Stepwise edits to a minibinder against LolA

The target is the outer membrane lipoprotein carrier protein LolA from a Gammaproteobacteria bacterium.

Target sequence: MNKFFSLFLYFVSFQLQLMEISPQNLFDIFNSRSFFSADFNQSTIQDDKERKIQGSINASRDGKFKVTYLEPISEIISSDGKNLFRLDYELNQLDVFSVEDYFTNIESPISFFTKSSGELSEIYAVDHCDQTDEISVCSLTPIEDDTFLKKLFISLDINTIYSISYNDTFDQEVKIFFTNLSWQNLSDEKFTFDMPPKIDIVYH

Starting binder sequence: MEEYIREKVEKALEKYKDKLSEKAIEAVREKFDKRVEKIKKVKDEERREELLFQLFLFLITFIKLFIIEKKKQ

Predicted structure:
Amino acid sequence: MNKFFSLFLYFVSFQLQLMEISPQNLFDIFNSRSFFSADFNQSTIQDDKERKIQGSINASRDGKFKVTYLEPISEIISSDGKNLFRLDYELNQLDVFSVEDYFTNIESPISFFTKSSGELSEIYAVDHCDQTDEISVCSLTPIEDDTFLKKLFISLDINTIYSISYNDTFDQEVKIFFTNLSWQNLSDEKFTFDMPPKIDIVYH
Amino acid sequence: MEEYIREKVEKALEKYKDKLSEKAIEAVREKFDKRVEKIKKVKDEERREELLFQLFLFLITFIKLFIIEKKKQ
């Protein structure tokens, strides 16, 4: 009895030691966490011109998120899972989109924090993952041939995400670097924003 | 700067013209013009340039959505 039980525990432990980040488990690593928060630095390059943007993100696996851009432009992009809101403080404008109409099939890096493994598997094929010094870089390709994103790369380990990068079909190269990453629970207030008075609201 | 961003938008529209209706193309151009009118009221030139770059990203969203909408037809 004890010898068979000891072998079973040894076998389970051996299997856990062999679990690397792979195409087969990448999305489950995201799905094991219900909440995500981080600060980020984003670099966008087009026509050899680089634009850098700083901000923060709060996201939940139920489809809620809030991206706060702090510099150089003060903007909030958020979703309650049904609508998407783009608040531009400088232009005093709120743009409202229906998620059902606009984001069902659009490839977006935010989806890694808001969609299930099943949903992500319908959007992206994970081509390969390469590991160097405990850090994995996975390559992803959109499943649909006629898409707006060519290839996406995620740099991560089991505990954190270091960066996401991609090229789109509009000749933009985007790199997003995360800091202060946390998987801790987020209260509902982390997904809301203050509505400026007399804001122009535009429904799309 | 405004003309540079307009040229980028027109290039994107041309790239996808076979997947966009004439109404969608005009809608993108109208959204560009309306948002530029608001950007012109911003006093700081550096802030206007940043908002113009963000305008391009904003309009790409609509181009994608109009392409997706046309596929469903």

All structures and changes in binding described here are computed predictions, not experimental observations.

Step 1 makes two binder edits, Lys19Tyr and Ile63Phe. Lys19, in a loop, grazes target Asp146, while Ile63 on helix 3 rests against target Phe170. The result is a large predicted loss. The variant cannot be placed reliably on LolA, so no contacts explain it, and the starting design stays.

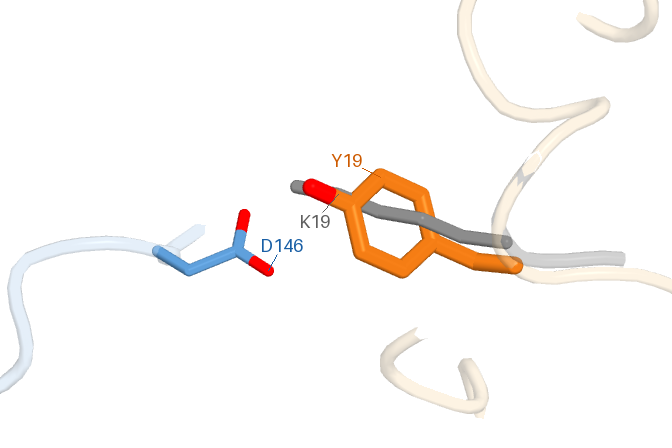
Lys19Tyr near target Asp146, with the variant laid onto the earlier pose, the old side chain in gray, the new in orange and target residues in blue. In every panel, a dashed line is a polar contact in that particular model; the discussion ignores those that don't recur across predictions.

Step 2 combines Glu50Val, Phe62Lys and Ile68Phe on helix 3. The original residues touch, respectively, target Pro72 and Ile73, Phe97 and His204, and Ile106 and Phe148. The variant ranks lower and is dropped. Val50 and Lys62 keep the same neighbors, with Lys62 adding a hydrogen bond to His204, but Phe68 moves to target Asp101 and Tyr102. Poorer hydrophobic packing is plausible, though no single edit can be blamed.

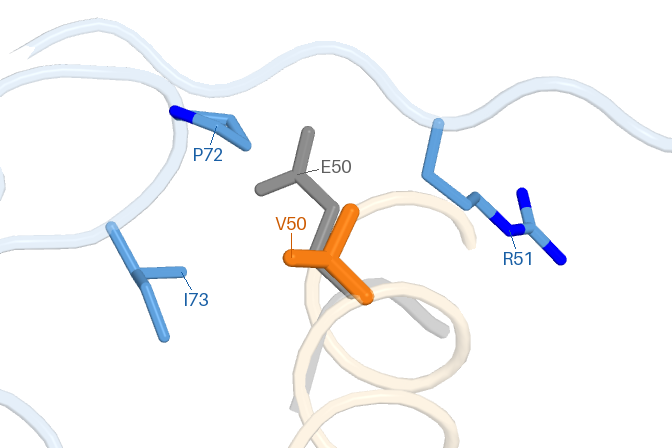
Glu50Val beside target Arg51, Pro72 and Ile73.

Step 3, Phe53Glu, replaces a helix 3 ring lying against target Arg51. It is expected to reduce affinity and is not kept. Glu53 forms salt bridges with target Lys49 and Arg51, yet contacts elsewhere with target Ile73, Phe148 and Phe170 disappear. The charge pairs apparently do not repay the lost packing.

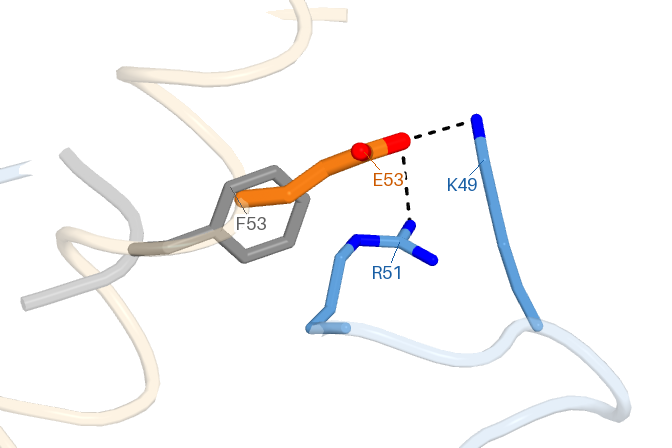
Phe53Glu with target Lys49 and Arg51.

Step 4 pairs Leu57Met with Ile67Thr on helix 3, where Leu57 just reaches target Gln172 and Ile67 leans on target Phe148. The pair comes out far behind in the prediction and is discarded. No dependable pose emerges, so it is only a guess that polar threonine suits the aromatic patch poorly.

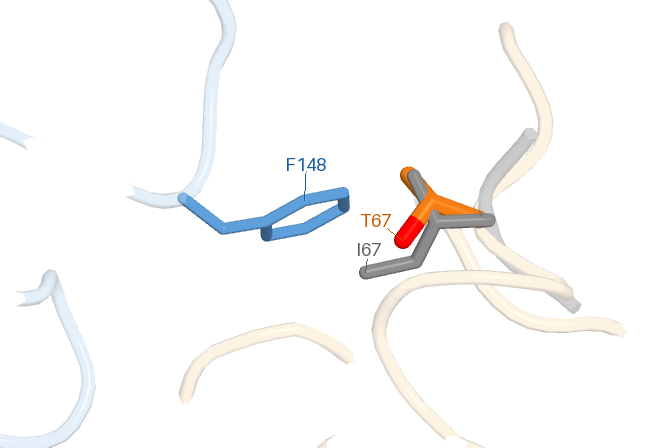
Ile67Thr near target Phe148, with the variant laid onto the earlier pose.

Step 5 is Leu65Asp, at a helix 3 position touching target Phe97, Tyr102 and Ile106. It is expected to enhance affinity and gives the best design so far. The binder shifts, and Asp65 forms a salt bridge with target Arg86 while staying against Phe97. Binder Lys31 also takes over from Arg35 in pairing with target Asp95. Giving Arg86 an acidic partner probably favors this new seating.

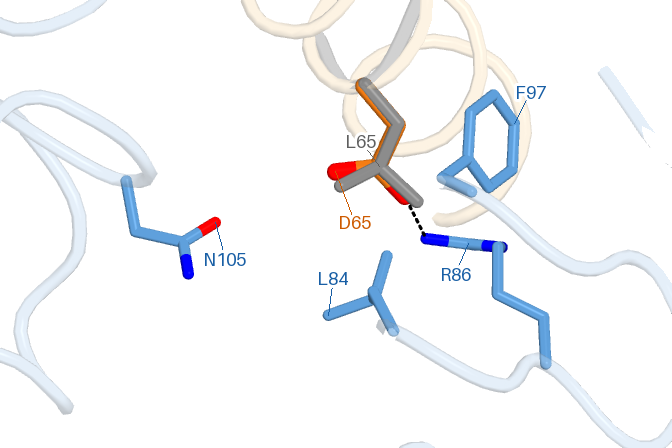
Leu65Asp among target Leu84, Arg86 and Phe97, with the old binder laid onto the new pose.

Step 6 adds Gln54Lys, Phe58Val and Thr61Gly on helix 3. In the shifted pose, Gln54 touches target Ile53, Pro72 and Ile73, Phe58 lies against target Tyr69, Ile73 and Glu75, and Thr61 hydrogen-bonds to target Arg86. This is a predicted gain, and all three carry forward. Lys54 bonds to the backbone of target Lys52, Val58 touches Ile73, and Gly61 meets Arg86 through its backbone. Binder Lys31 trades an awkward approach to Arg86 for a salt bridge with Glu75. Smaller residues may let the helix settle, although the contributions cannot be separated.

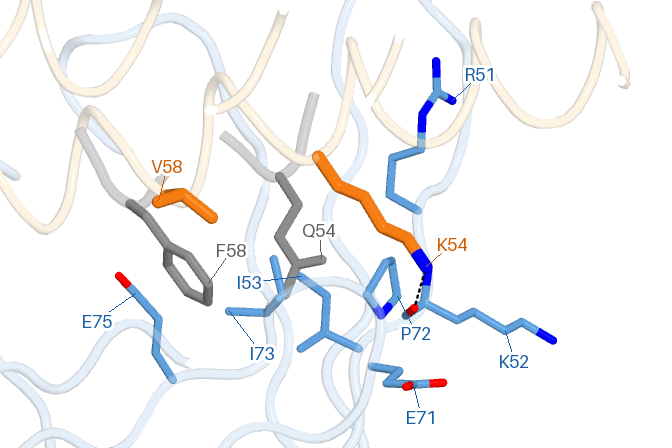
Gln54Lys and Phe58Val near target Lys52, Ile53, Pro72, Ile73 and Glu75.

Step 7 tries Lys15Ala, Ile67Val and Glu69Asp. Lys15 on helix 1 bonds to the backbone of target Thr169, Ile67 touches target Phe148, and Glu69 on helix 3 has no lasting partner. Predicted affinity is essentially unchanged, and the edits are left behind. Ala15 loses the bond, Val67 retains Phe148, and Asp69 skims target Ser98, Val99 and Phe103. The Lys15 bond looks dispensable, unless the other edits compensate.

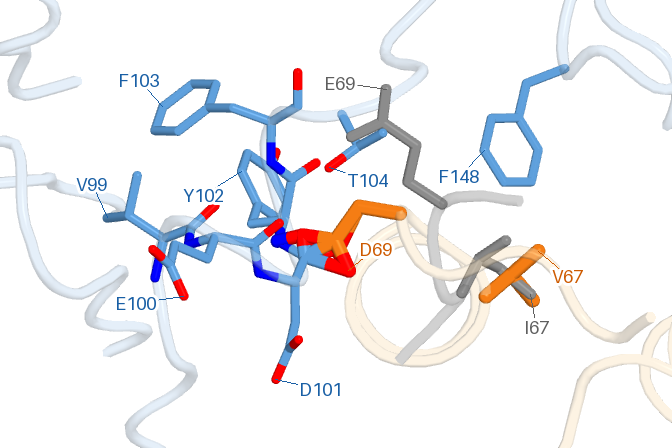
Glu69Asp and Ile67Val near target Val99, Phe103 and Phe148.

Step 8 brings Lys31Arg, Gly61Ala and Phe62Leu. Lys31 on helix 2 pairs with target Glu75, Asp88 and Asp95, Gly61 bonds to target Arg86, and Phe62 covers target Asp95 and Phe97. The set is computed to be strongly unfavorable and is dropped. Arg31 misses Glu75, Ala61 loses the backbone bond, and Leu62 keeps only Phe97. Position 61 may have little room for a methyl group, but any of these losses could matter.

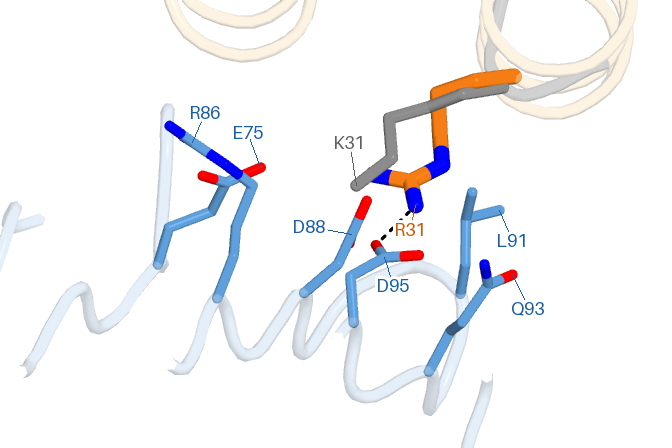
Lys31Arg among target Glu75, Arg86, Asp88 and Asp95.

Step 9 makes Lys19Arg and Phe53Trp. Lys19 now forms a salt bridge with target Asp146, and Phe53 still lies on target Arg51. The variant ranks about level and is not adopted. Both contacts survive, with Arg19 adding a bond to the Asp146 backbone, which suggests that these sites accept similar chemistry.

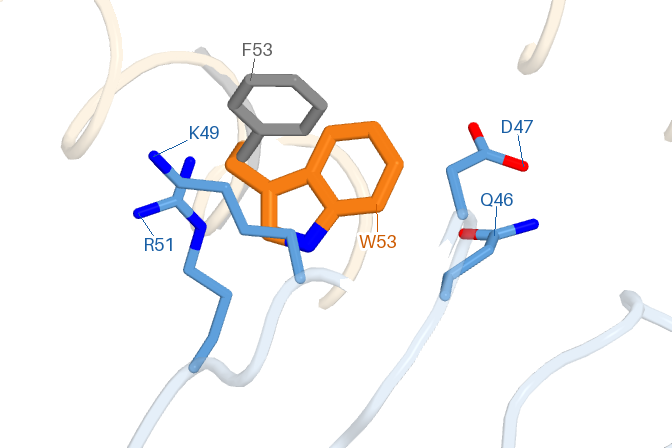
Phe53Trp near target Lys49 and Arg51.

Step 10 joins Tyr16Thr to Ala27Leu. Tyr16 on helix 1 nestles against target Phe148 and Phe170 and hydrogen-bonds to target Thr169, whereas Ala27 on helix 2 makes no consistent contact. The pair ranks far lower and is set aside. Thr16 still touches both rings but loses the bond, Leu27 reaches target Phe97 and His204, and the pose shifts. Either the missing tyrosine or the added bulk could unseat the binder.

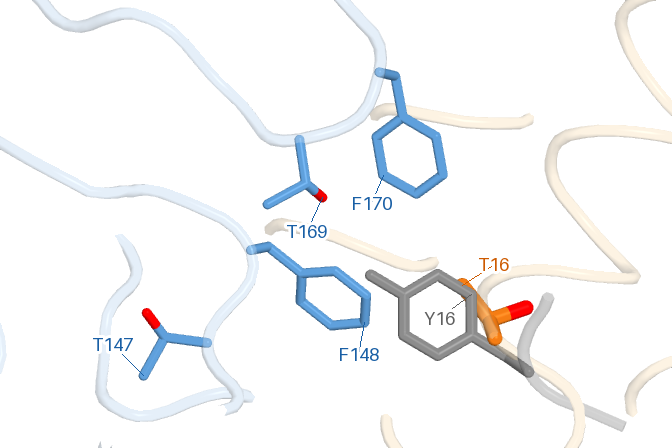
Tyr16Thr beside target Phe148, Thr169 and Phe170.

Step 11 is Arg35Tyr on helix 2. The arginine bonds to the backbone of target Pro72 and Ile73, pairs with target Asp88, and touches target Glu90 and Leu91. The edit brings a predicted loss, so arginine stays. Tyr35 packs in the same area and hydrogen-bonds to Asp88, but the salt bridge and backbone bonds are gone. This acidic patch seems to prefer a positive group that can donate several hydrogen bonds.

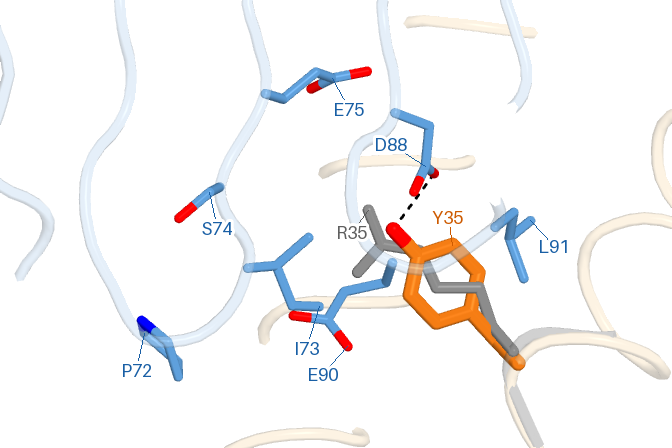
Arg35Tyr among target Pro72, Ile73, Asp88, Glu90 and Leu91.

Step 12 combines Leu57Phe and Lys64Leu on helix 3. Leu57 now sits against target Thr44 and Ile53, and Lys64 lies along target Phe148 and Phe170. The combination is expected to reduce affinity sharply and is discarded. Without a trustworthy pose, the contacts cannot say why.

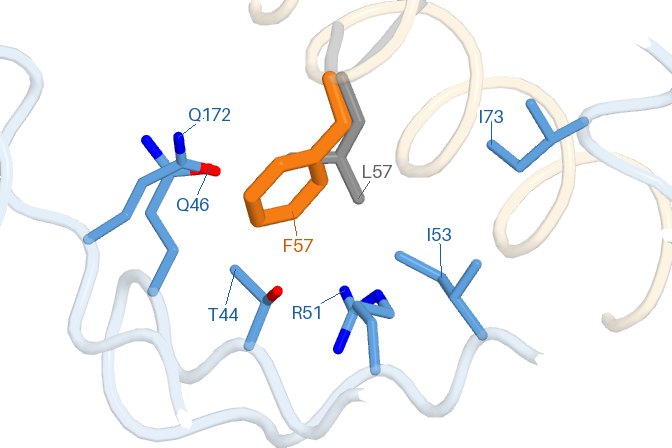
Leu57Phe near target Thr44, Ile53 and Ile73, with the variant laid onto the earlier pose.

Step 13 makes Lys19Arg, Phe56Thr and Phe66Asn. Lys19 pairs with target Asp146. On helix 3, Phe56 touches target Gln46, Phe170 and Gln172, and Phe66 touches target Phe97 and His204. The variant falls far behind in the prediction and is dropped. Arg19 keeps the salt bridge, but Thr56 hardly reaches the target and Asn66 loses His204. Since Lys19Arg appeared tolerated in step 9, removing the rings is the likelier cause.

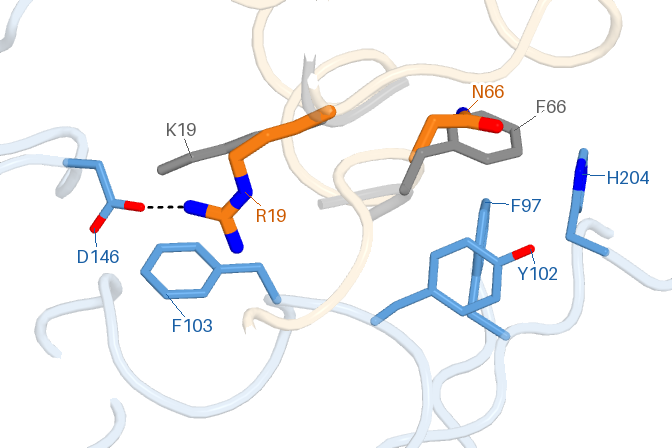
Phe66Asn and Lys19Arg with target Phe97, Asp146 and His204.

Step 14 tries Leu57Met and Asp65Gly. Leu57 contacts target Thr44 and Ile53, while Asp65 touches target Leu84 and Phe97 and pairs with target Arg86. The predicted loss is large, and neither edit is kept. The binder adopts a different pose, with Met57 merely brushing target Gln172 and Gly65 target Asp101. This fits an anchoring role for Asp65, although methionine also featured in the loss at step 4.

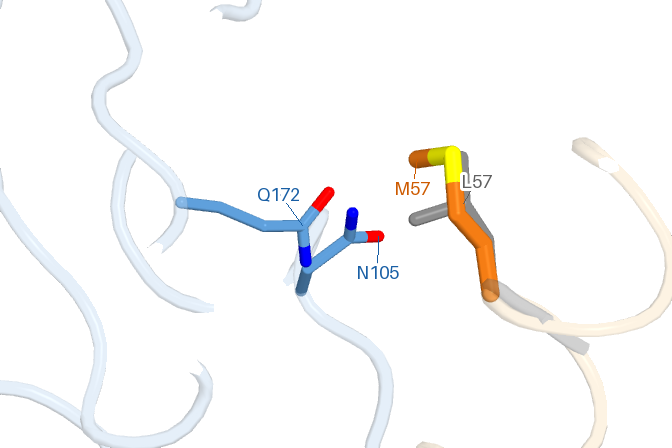
Leu57Met near target Asn105 and Gln172, with the old binder laid onto the new pose.

Step 15 pairs Lys54Gln, a return to the starting residue, with Leu57Phe. Lys54 touches target Pro72 and Ile73 and bonds to the backbone of target Lys52, and Leu57 rests on target Thr44 and Ile53. The pair comes out ahead in the prediction and is kept. Gln54 preserves the lysine's contacts and adds target Arg51, while Phe57 reaches target Gln42, Ile53, Tyr69 and Ile73. The ring probably fills this largely nonpolar site better. Because it also appeared in step 12, that loss may reflect Lys64Leu, or the ring may need glutamine at position 54.

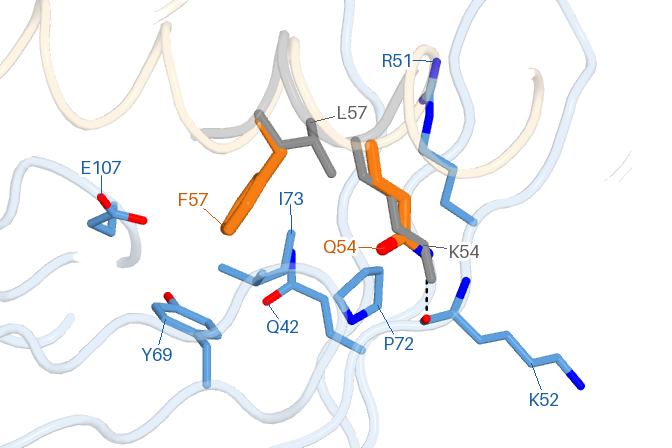
Lys54Gln and Leu57Phe among target Gln42, Arg51, Lys52, Tyr69, Pro72 and Ile73.

The overall best design carries Leu57Phe, Phe58Val, Thr61Gly and Leu65Asp. It ranks far higher than the start, and its interface is predicted with confidence.

Final binder sequence: MEEYIREKVEKALEKYKDKLSEKAIEAVREKFDKRVEKIKKVKDEERREELLFQLFFVLIGFIKDFIIEKKKQ

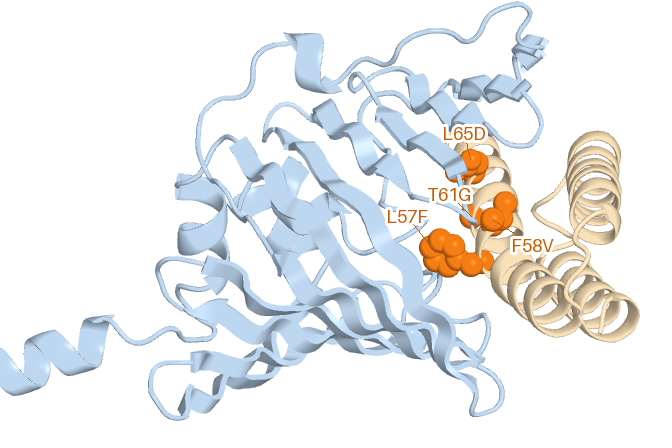
The final complex, with the target pale blue, the binder pale orange and side chains that differ from the start as orange spheres.

Against LolA, the predictions favor a binder whose helix 3 combines broad packing with an acid at position 65 facing target Arg86. They also favor small residues at binder positions 58 and 61, and Phe57 alongside Gln54 near target Ile73, although these arrived in groups. Aromatic rings appear to suit binder position 53, against target Arg51, position 56, against target Gln46 and Gln172, and positions 62 and 66, around target Phe97. On helix 2, positive Lys31 and Arg35 complement target Glu75 and Asp88, while binder Tyr16 and Lys64 help cover target Phe148 and Phe170.

The clearest things to avoid, each computed to be unfavorable alone, are glutamate at binder position 53 and tyrosine at 35. Grouped edits also argue against stripping the other interface rings, enlarging Gly61, or replacing Lys64 or Asp65. A new salt bridge does not guarantee a predicted gain, so it has to be judged together with what happens across the rest of the interface.